Engineer: The site on the exodeoxyribonuclease 7 small subunit from Phycisphaerae pairs a lysine-rich loop with helices where leucine and isoleucine lie among charges of both signs. An antibody Fv has to cover those hydrocarbon side chains while accommodating their charged neighbours.

The target sequence: MPTKKKTTEPDVSKLSFEAASAELEQILQKIDSGDLGLEDAMALHRRGQLLLAHCRSLLDRADQELKEVSLDDLEPADDAD

The starting Fv: VH: EVQLVESGGGLVQPGGSLRLSCAASGLTVSDDDMRWVRQAPGKGLEWVSLIDEDGDTDYADSVKGRFIISRHNSKNILYLQMNSLRAEDTAVYFCARDLTTVPLDVWGQGTAVTVSA VL: DIQLTQSPSFLSASVGDRVTITCRASQGIGFDLAWYQQKPGRAPKLLIYAGFILHSGVPSRFSGSGSGTVFTLTISSLQPEDFATYYCQQRYTADITFGQGTKLEIK

Predicted starting complex, target first:
Amino acid sequence: MPTKKKTTEPDVSKLSFEAASAELEQILQKIDSGDLGLEDAMALHRRGQLLLAHCRSLLDRADQELKEVSLDDLEPADDAD
Amino acid sequence: EVQLVESGGGLVQPGGSLRLSCAASGLTVSDDDMRWVRQAPGKGLEWVSLIDEDGDTDYADSVKGRFIISRHNSKNILYLQMNSLRAEDTAVYFCARDLTTVPLDVWGQGTAVTVSA
Amino acid sequence: DIQLTQSPSFLSASVGDRVTITCRASQGIGFDLAWYQQKPGRAPKLLIYAGFILHSGVPSRFSGSGSGTVFTLTISSLQPEDFATYYCQQRYTADITFGQGTKLEIK
């Protein structure tokens, strides 16, 4: 009989850069509001740090891909949005 | 684009069986938690079942032992096998993706199940 | 089971009004509360998650607040397309539950 799973750790890895950035901005605004108790502020801070790390990872990957395109790209053929 | 499309609903007699399918595109059913949620006519939303990315399953008490959630990874289809159907199982059944950070962010349009003598 | 109770169950309002819907949880759930909009014959649509985070593509007139046991959804200036039923949902446990819904109709 499977044990019921409790969601305990945020995993932001599936978020696009745009979604992660938008969420991070909203978290920062919420923390800046000053309306949070200590536990809530700490939980949001941790989530913000995870989102920031994810955004950095996505930017590093994009930078790596630009270097690869620069080496390979003799024609601008497939600019996906 | 990310899309879920349910099918397999219909009219069935009490005690009967029906298998619902949820075909996914733009997402992989084995990568995320997937859920079935139902809505009886004129009523609110009720969670039915979960299959997580490890393949572990869970069920609402009202359907435990009668319903079986499963998936076919290469076809990218989620299933709900419904056995020993009762009148109170009459509802529109939705499948939905449940991301760790963003709950139930993608829903199908639903498939209607009517259990009536 | 974590029970979610919405108030009011029914709300009549005019275009341009500010409306507020409350969701109360039977135990503390941190920020693990989402809000959905559902129009007749259609699937629910995610509006707000984590208590206050606006989902991508949702108009900024929607906002969420609260943590622990009491949460609110606010529509700052009601538009014609906002007349729908609204549900809160918790995912503090894997046995997710929904509020009973709040139907928002034109006055």

Analyst: Every structure and change in binding here is computed, not measured. Numbering runs sequentially along each chain. Residues marked heavy or light are the antibody's, and the rest are the target's. The parent is the best design so far.

Engineer: Is the light p.Phe31Ile mutant a stronger or weaker binder than the parent?

Analyst: Weaker, by prediction. Light Phe31, in CDR-L1, rests against Asp40 and Leu44. The mutant cannot be placed reliably, so its contacts are unknown. Isoleucine is still hydrophobic, but its shorter, branched shape may cover less than the flat ring does.

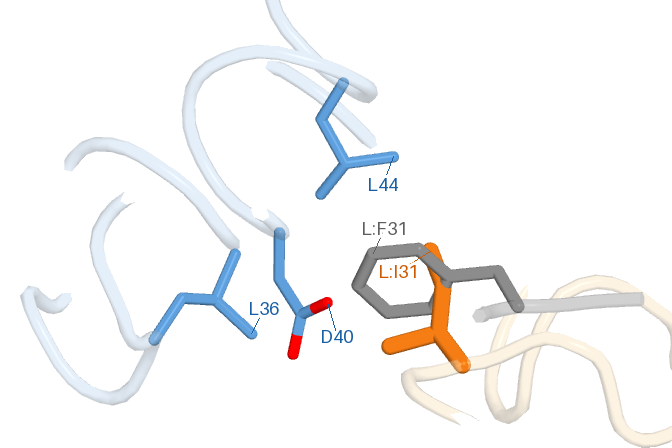
Light p.Phe31Ile near Leu36, Asp40 and Leu44, with the old side chain gray, the new one orange and target residues blue. Here and below, any dashes link polar atoms that lie close in one sampled model; the text follows the consensus of the predictions, so the two can differ.

Engineer: Would you expect light p.Ile53Tyr + light p.Leu54Thr to help engage the target?

Analyst: No, it should hinder engagement badly. In CDR-L2, light Ile53 touches Glu23 and Gln26, while the light Leu54 backbone hydrogen-bonds to Gln26. No dependable pose emerges for the mutant, and this pair alone cannot tell us which edit is responsible.

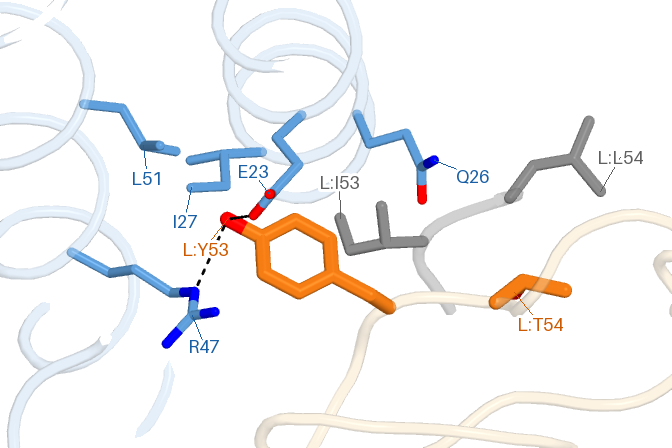
Light p.Ile53Tyr + light p.Leu54Thr, with Glu23, Gln26 and Ile27.

Engineer: How would light p.Phe31Tyr change engagement?

Analyst: It is predicted to weaken it greatly, leaving the binding geometry uncertain. The ring that meets Asp40 and Leu44 survives, so aromaticity is not enough. The added hydroxyl may lack room or a partner. Together with the isoleucine result, this suggests a need for both phenylalanine's shape and its nonpolar tip.

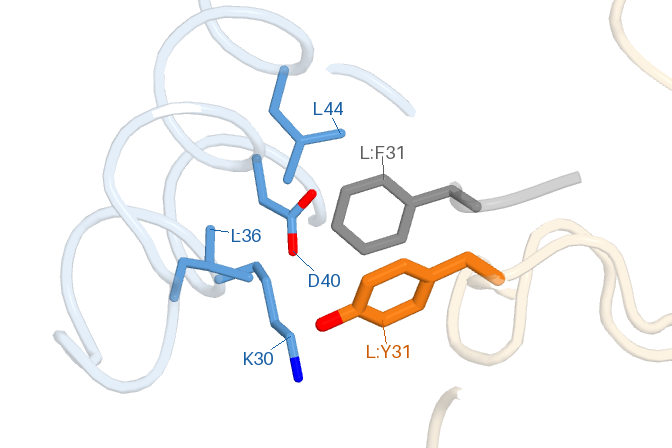
Light p.Phe31Tyr, with Lys30, Leu36, Asp40 and Leu44.

Engineer: Does light p.Tyr92Gln enhance affinity over the parent?

Analyst: No, predicted affinity is comparable. Light Tyr92, in CDR-L3, lies against Lys6, whereas glutamine finds no lasting contact. Heavy Thr101 also loses touch with Asp11. Apparently these contacts contribute little here. The starting design remains the parent.

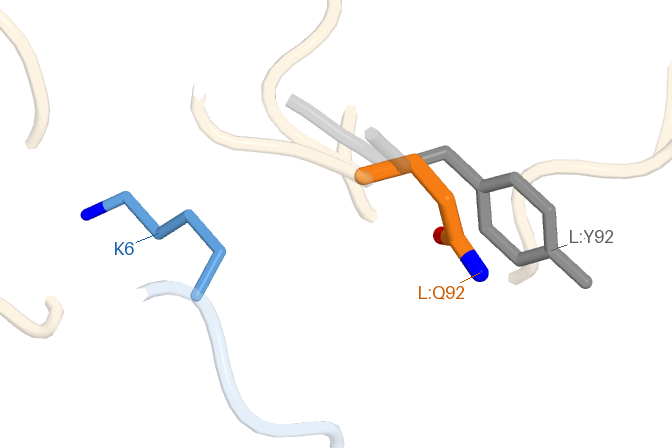
Light p.Tyr92Gln beside Lys6.

Engineer: Is the light p.Phe52Gln mutant a weaker or stronger partner?

Analyst: Much weaker, the prediction suggests. Light Phe52, in CDR-L2, covers Ile27, Leu44 and Lys30, whose long stem is also hydrocarbon. With glutamine there is no trustworthy pose. A flexible polar amide is probably a poor cover for that greasy patch.

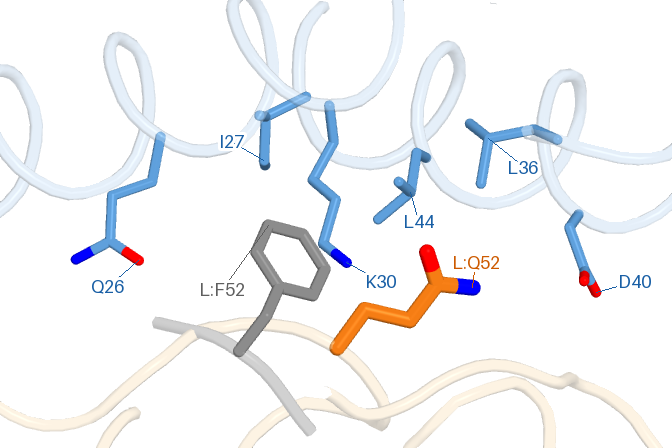
Light p.Phe52Gln, with Ile27, Lys30 and Leu44.

Engineer: Does heavy p.Leu99Tyr make a stronger or weaker binder?

Analyst: A stronger one, as modelled. Heavy Leu99, in CDR-H3, has no consistent contact with the target. Tyrosine lies along Lys14 and hydrogen-bonds to its backbone, so the longer reach and the hydroxyl plausibly both help. Next door, heavy Thr100 gives up contact with Pro10 and gains a hydrogen bond to the Asp11 backbone. This mutant becomes the parent.

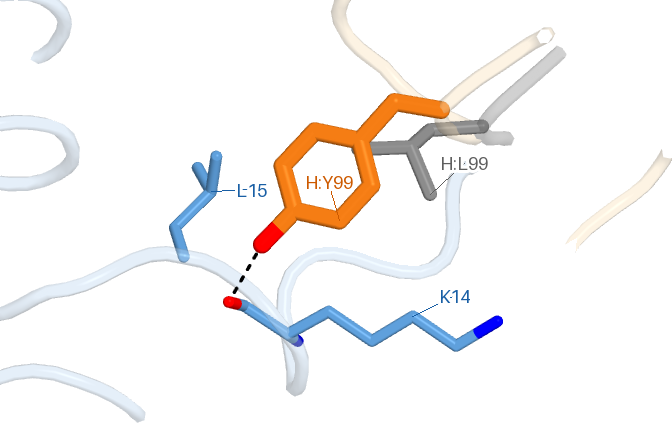
Heavy p.Leu99Tyr, with Lys14 and Leu15.

Engineer: Should light p.Ala94Gly help engagement?

Analyst: No, predicted engagement seems unaffected. In the current parent, light Ala94 in CDR-L3 touches Lys4 and shares a backbone-to-backbone hydrogen bond with it. Glycine only grazes Lys6. That hold near the target's N-terminus seems dispensable, and the parent stays.

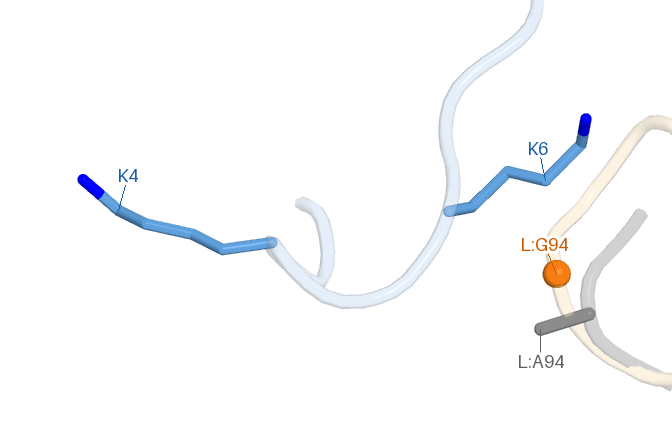
Light p.Ala94Gly, with Lys4 and Lys6.

Engineer: What would light p.Arg91His do to engagement?

Analyst: It leaves modelled engagement about unchanged. Light Arg91, in CDR-L3, puts a positive charge close to Lys6. The mostly neutral histidine removes that pairing but makes no persistent contact itself. The pose shifts, and heavy Thr101 gains a hydrogen bond to Arg47. These changes look favorable, so the contacts don't explain the lack of gain. The edit is not kept.

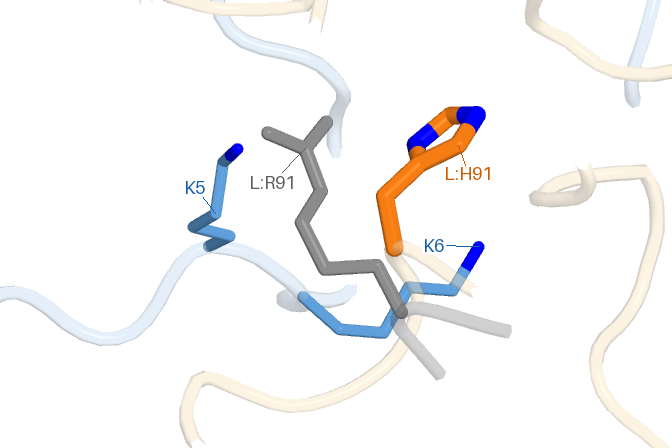
Light p.Arg91His, with Lys5 and Lys6.

Engineer: Does the heavy p.Thr101Asp mutant show enhanced affinity?

Analyst: Yes, computed affinity is enhanced. Heavy Thr101, in CDR-H3, touches Pro10 and Val12. Aspartate keeps the Val12 contact, forms a salt bridge with Arg47 and hydrogen-bonds to it through its own backbone. Heavy Asp58 also gains a salt bridge with Lys4. The new carboxylate sits near the similarly charged Glu23, but the gains apparently outweigh that repulsion. The new parent carries heavy Tyr99 and heavy Asp101.

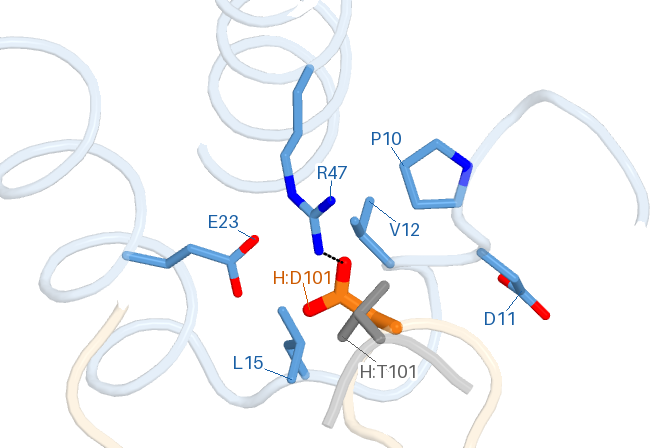
Heavy p.Thr101Asp, with Pro10, Val12, Glu23 and Arg47.

Engineer: Is heavy p.Thr100Val a weaker or stronger partner for the target?

Analyst: Far weaker, it appears from the prediction. Heavy Thr100, in CDR-H3, touches Asp11 and hydrogen-bonds to its backbone. Valine has nearly the same shape, with a methyl replacing the hydroxyl. It contacts Pro10 and Asp11, and heavy Tyr99 now reaches Leu15, but the hydrogen bond is gone. That points to the hydroxyl being worth more than the extra packing.

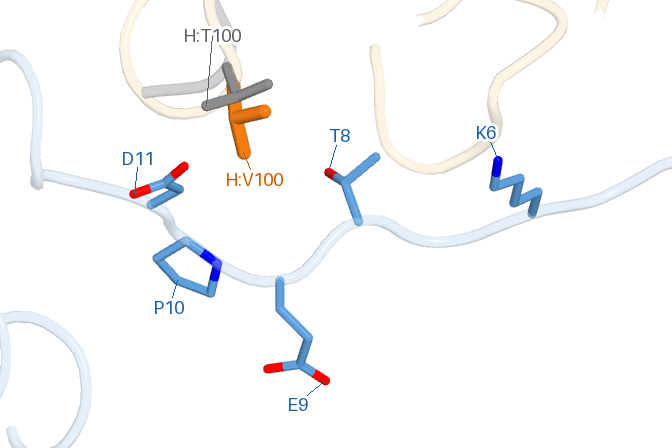
Heavy p.Thr100Val, with Pro10 and Asp11.

Engineer: Is light p.Ile53Tyr on its own a stronger or weaker binder than the parent?

Analyst: It is predicted to be much weaker. Light Ile53 now nestles against Glu23 and Ile27, and the mutant has no credible placement. Tyrosine may be too bulky against the helix. This edit could account for the earlier double mutant's loss, although that had a different parent.

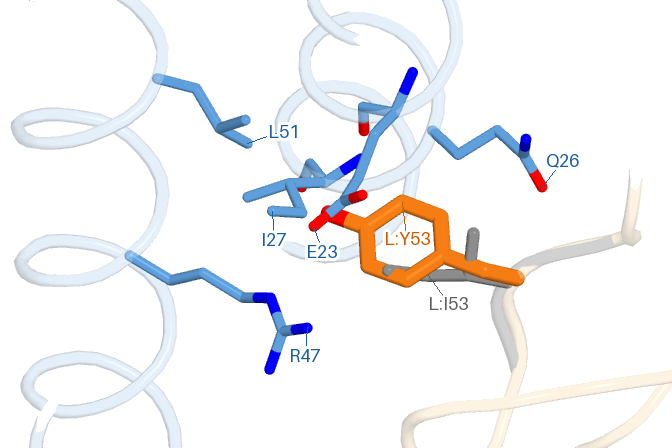
Light p.Ile53Tyr laid onto the earlier design's pose, with Glu23, Gln26 and Ile27.

Engineer: Would you expect light p.Leu54Asn to help?

Analyst: No, engagement is expected to stay about level. Light Asn54 makes the same backbone hydrogen bond to Gln26 as leucine, which may be why the side chain matters little. Heavy Asp58 loses its Lys4 salt bridge and heavy Asp101 its backbone bond to Arg47, without evident cost. The parent stays.

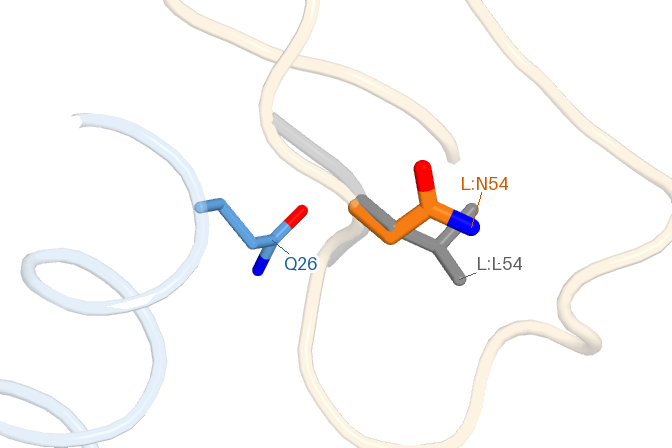
Light p.Leu54Asn beside Gln26.

Engineer: How would light p.Tyr49Trp + light p.Phe52His change engagement?

Analyst: They weaken predicted engagement severely. Light Tyr49, a framework residue, leans on Glu23 and hydrogen-bonds to it, while light Phe52 spans Gln26, Ile27, Lys30 and Leu44. The mutant's pose is unresolved. Tryptophan is larger than tyrosine and lacks its hydroxyl, and histidine is smaller and more polar than phenylalanine. Either or both could be responsible.

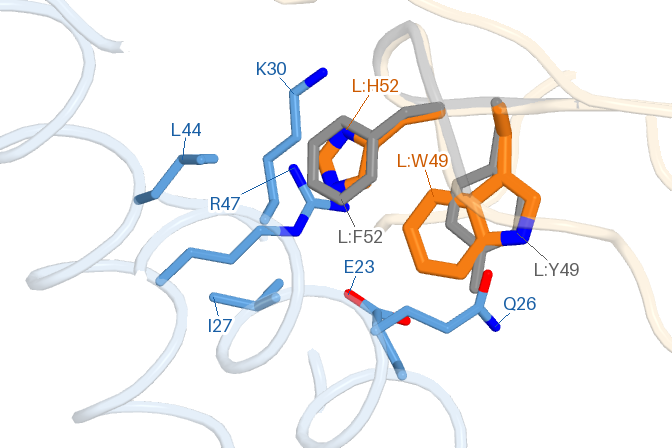
Light p.Tyr49Trp + light p.Phe52His laid onto the earlier design's pose, with Glu23, Ile27, Lys30 and Leu44.

Engineer: Does light p.Phe52Gly enhance affinity?

Analyst: No, modelled affinity is sharply diminished. Glycine removes the whole side chain that covers Ile27 and Leu44, and no convincing pose results. Since glutamine also fares badly, the likely requirement is a large nonpolar surface.

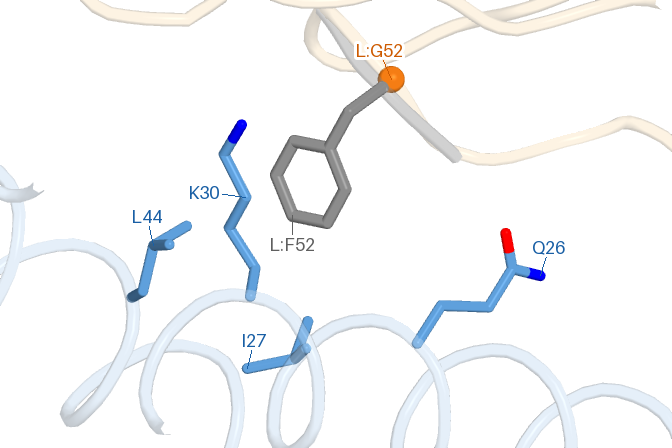
Light p.Phe52Gly laid onto the earlier design's pose, with Gln26, Ile27, Lys30 and Leu44.

Engineer: Does heavy p.Val102Tyr + light p.Arg91His make a weaker or stronger partner?

Analyst: Stronger, going by the prediction, and both edits are kept. Heavy Val102, in CDR-H3, only brushes Leu15. Tyrosine fits against Pro10, Val12, Leu15 and Glu23 and hydrogen-bonds to Glu23 and Arg47, which suits a nonpolar ring with a polar tip. Light Arg91 has no stable contact in this parent, whereas light His91 bonds to Lys6 through its own backbone.

The pose shifts too. Heavy Asp101 trades Val12 for Pro10 and gains a salt bridge with Lys6. Heavy Thr100 now bonds to the Asp11 backbone through its own backbone, and heavy Tyr99 loses its hydrogen bond to Lys14. The histidine edit was neutral in an earlier parent, which hints at the tyrosine, but no mutant tests that edit alone.

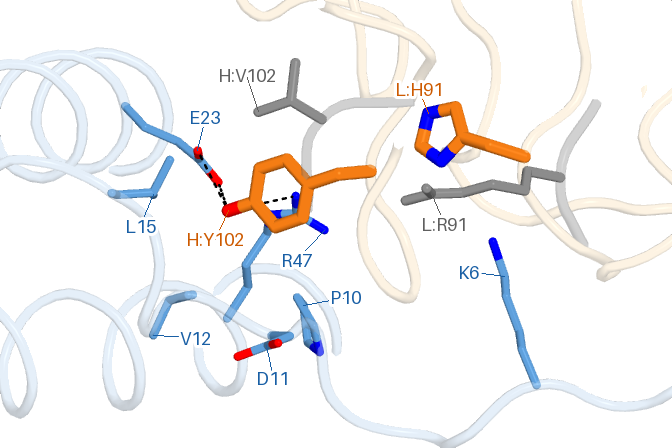
Heavy p.Val102Tyr + light p.Arg91His, with Lys6, Pro10, Val12, Leu15, Glu23 and Arg47.

Engineer: Which design comes out best overall?

Analyst: That last one, carrying heavy p.Leu99Tyr + heavy p.Thr101Asp + heavy p.Val102Tyr + light p.Arg91His. It is predicted to bind far better than the start, with moderate confidence in its interface.

Its sequence: VH: EVQLVESGGGLVQPGGSLRLSCAASGLTVSDDDMRWVRQAPGKGLEWVSLIDEDGDTDYADSVKGRFIISRHNSKNILYLQMNSLRAEDTAVYFCARDYTDYPLDVWGQGTAVTVSA VL: DIQLTQSPSFLSASVGDRVTITCRASQGIGFDLAWYQQKPGRAPKLLIYAGFILHSGVPSRFSGSGSGTVFTLTISSLQPEDFATYYCQQHYTADITFGQGTKLEIK

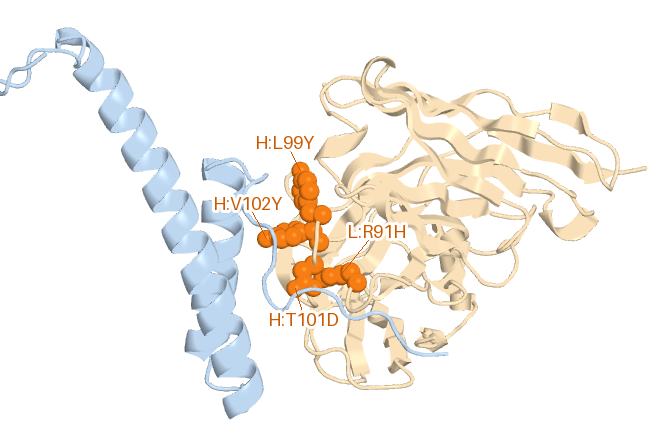
The whole final complex, with the target pale blue, the binder pale orange and side chains that differ from the start as orange spheres.

Engineer: So what does this target want from a binder?

Analyst: Against the helices, the predictions favor keeping the light chain's nonpolar fit: light Phe31 by Leu44, light Phe52 over Ile27 and Leu44, and a compact light Ile53. Light Tyr49 supplies a hydrogen bond to Glu23, though it is never varied alone.

In CDR-H3, they favor heavy Tyr99 along Lys14, a small hydroxyl-bearing heavy Thr100 by Asp11, and an acidic heavy Asp101 within reach of Arg47 or Lys6. They also favor heavy Tyr102 between loop and helix, accompanied by light His91.

Light positions 54, 92 and 94 tolerate the single edits tried, without gain. The predictions argue against shrinking or adding polarity to light Phe31 or light Phe52, putting a bulky ring at light 53, or removing the hydroxyl of heavy Thr100.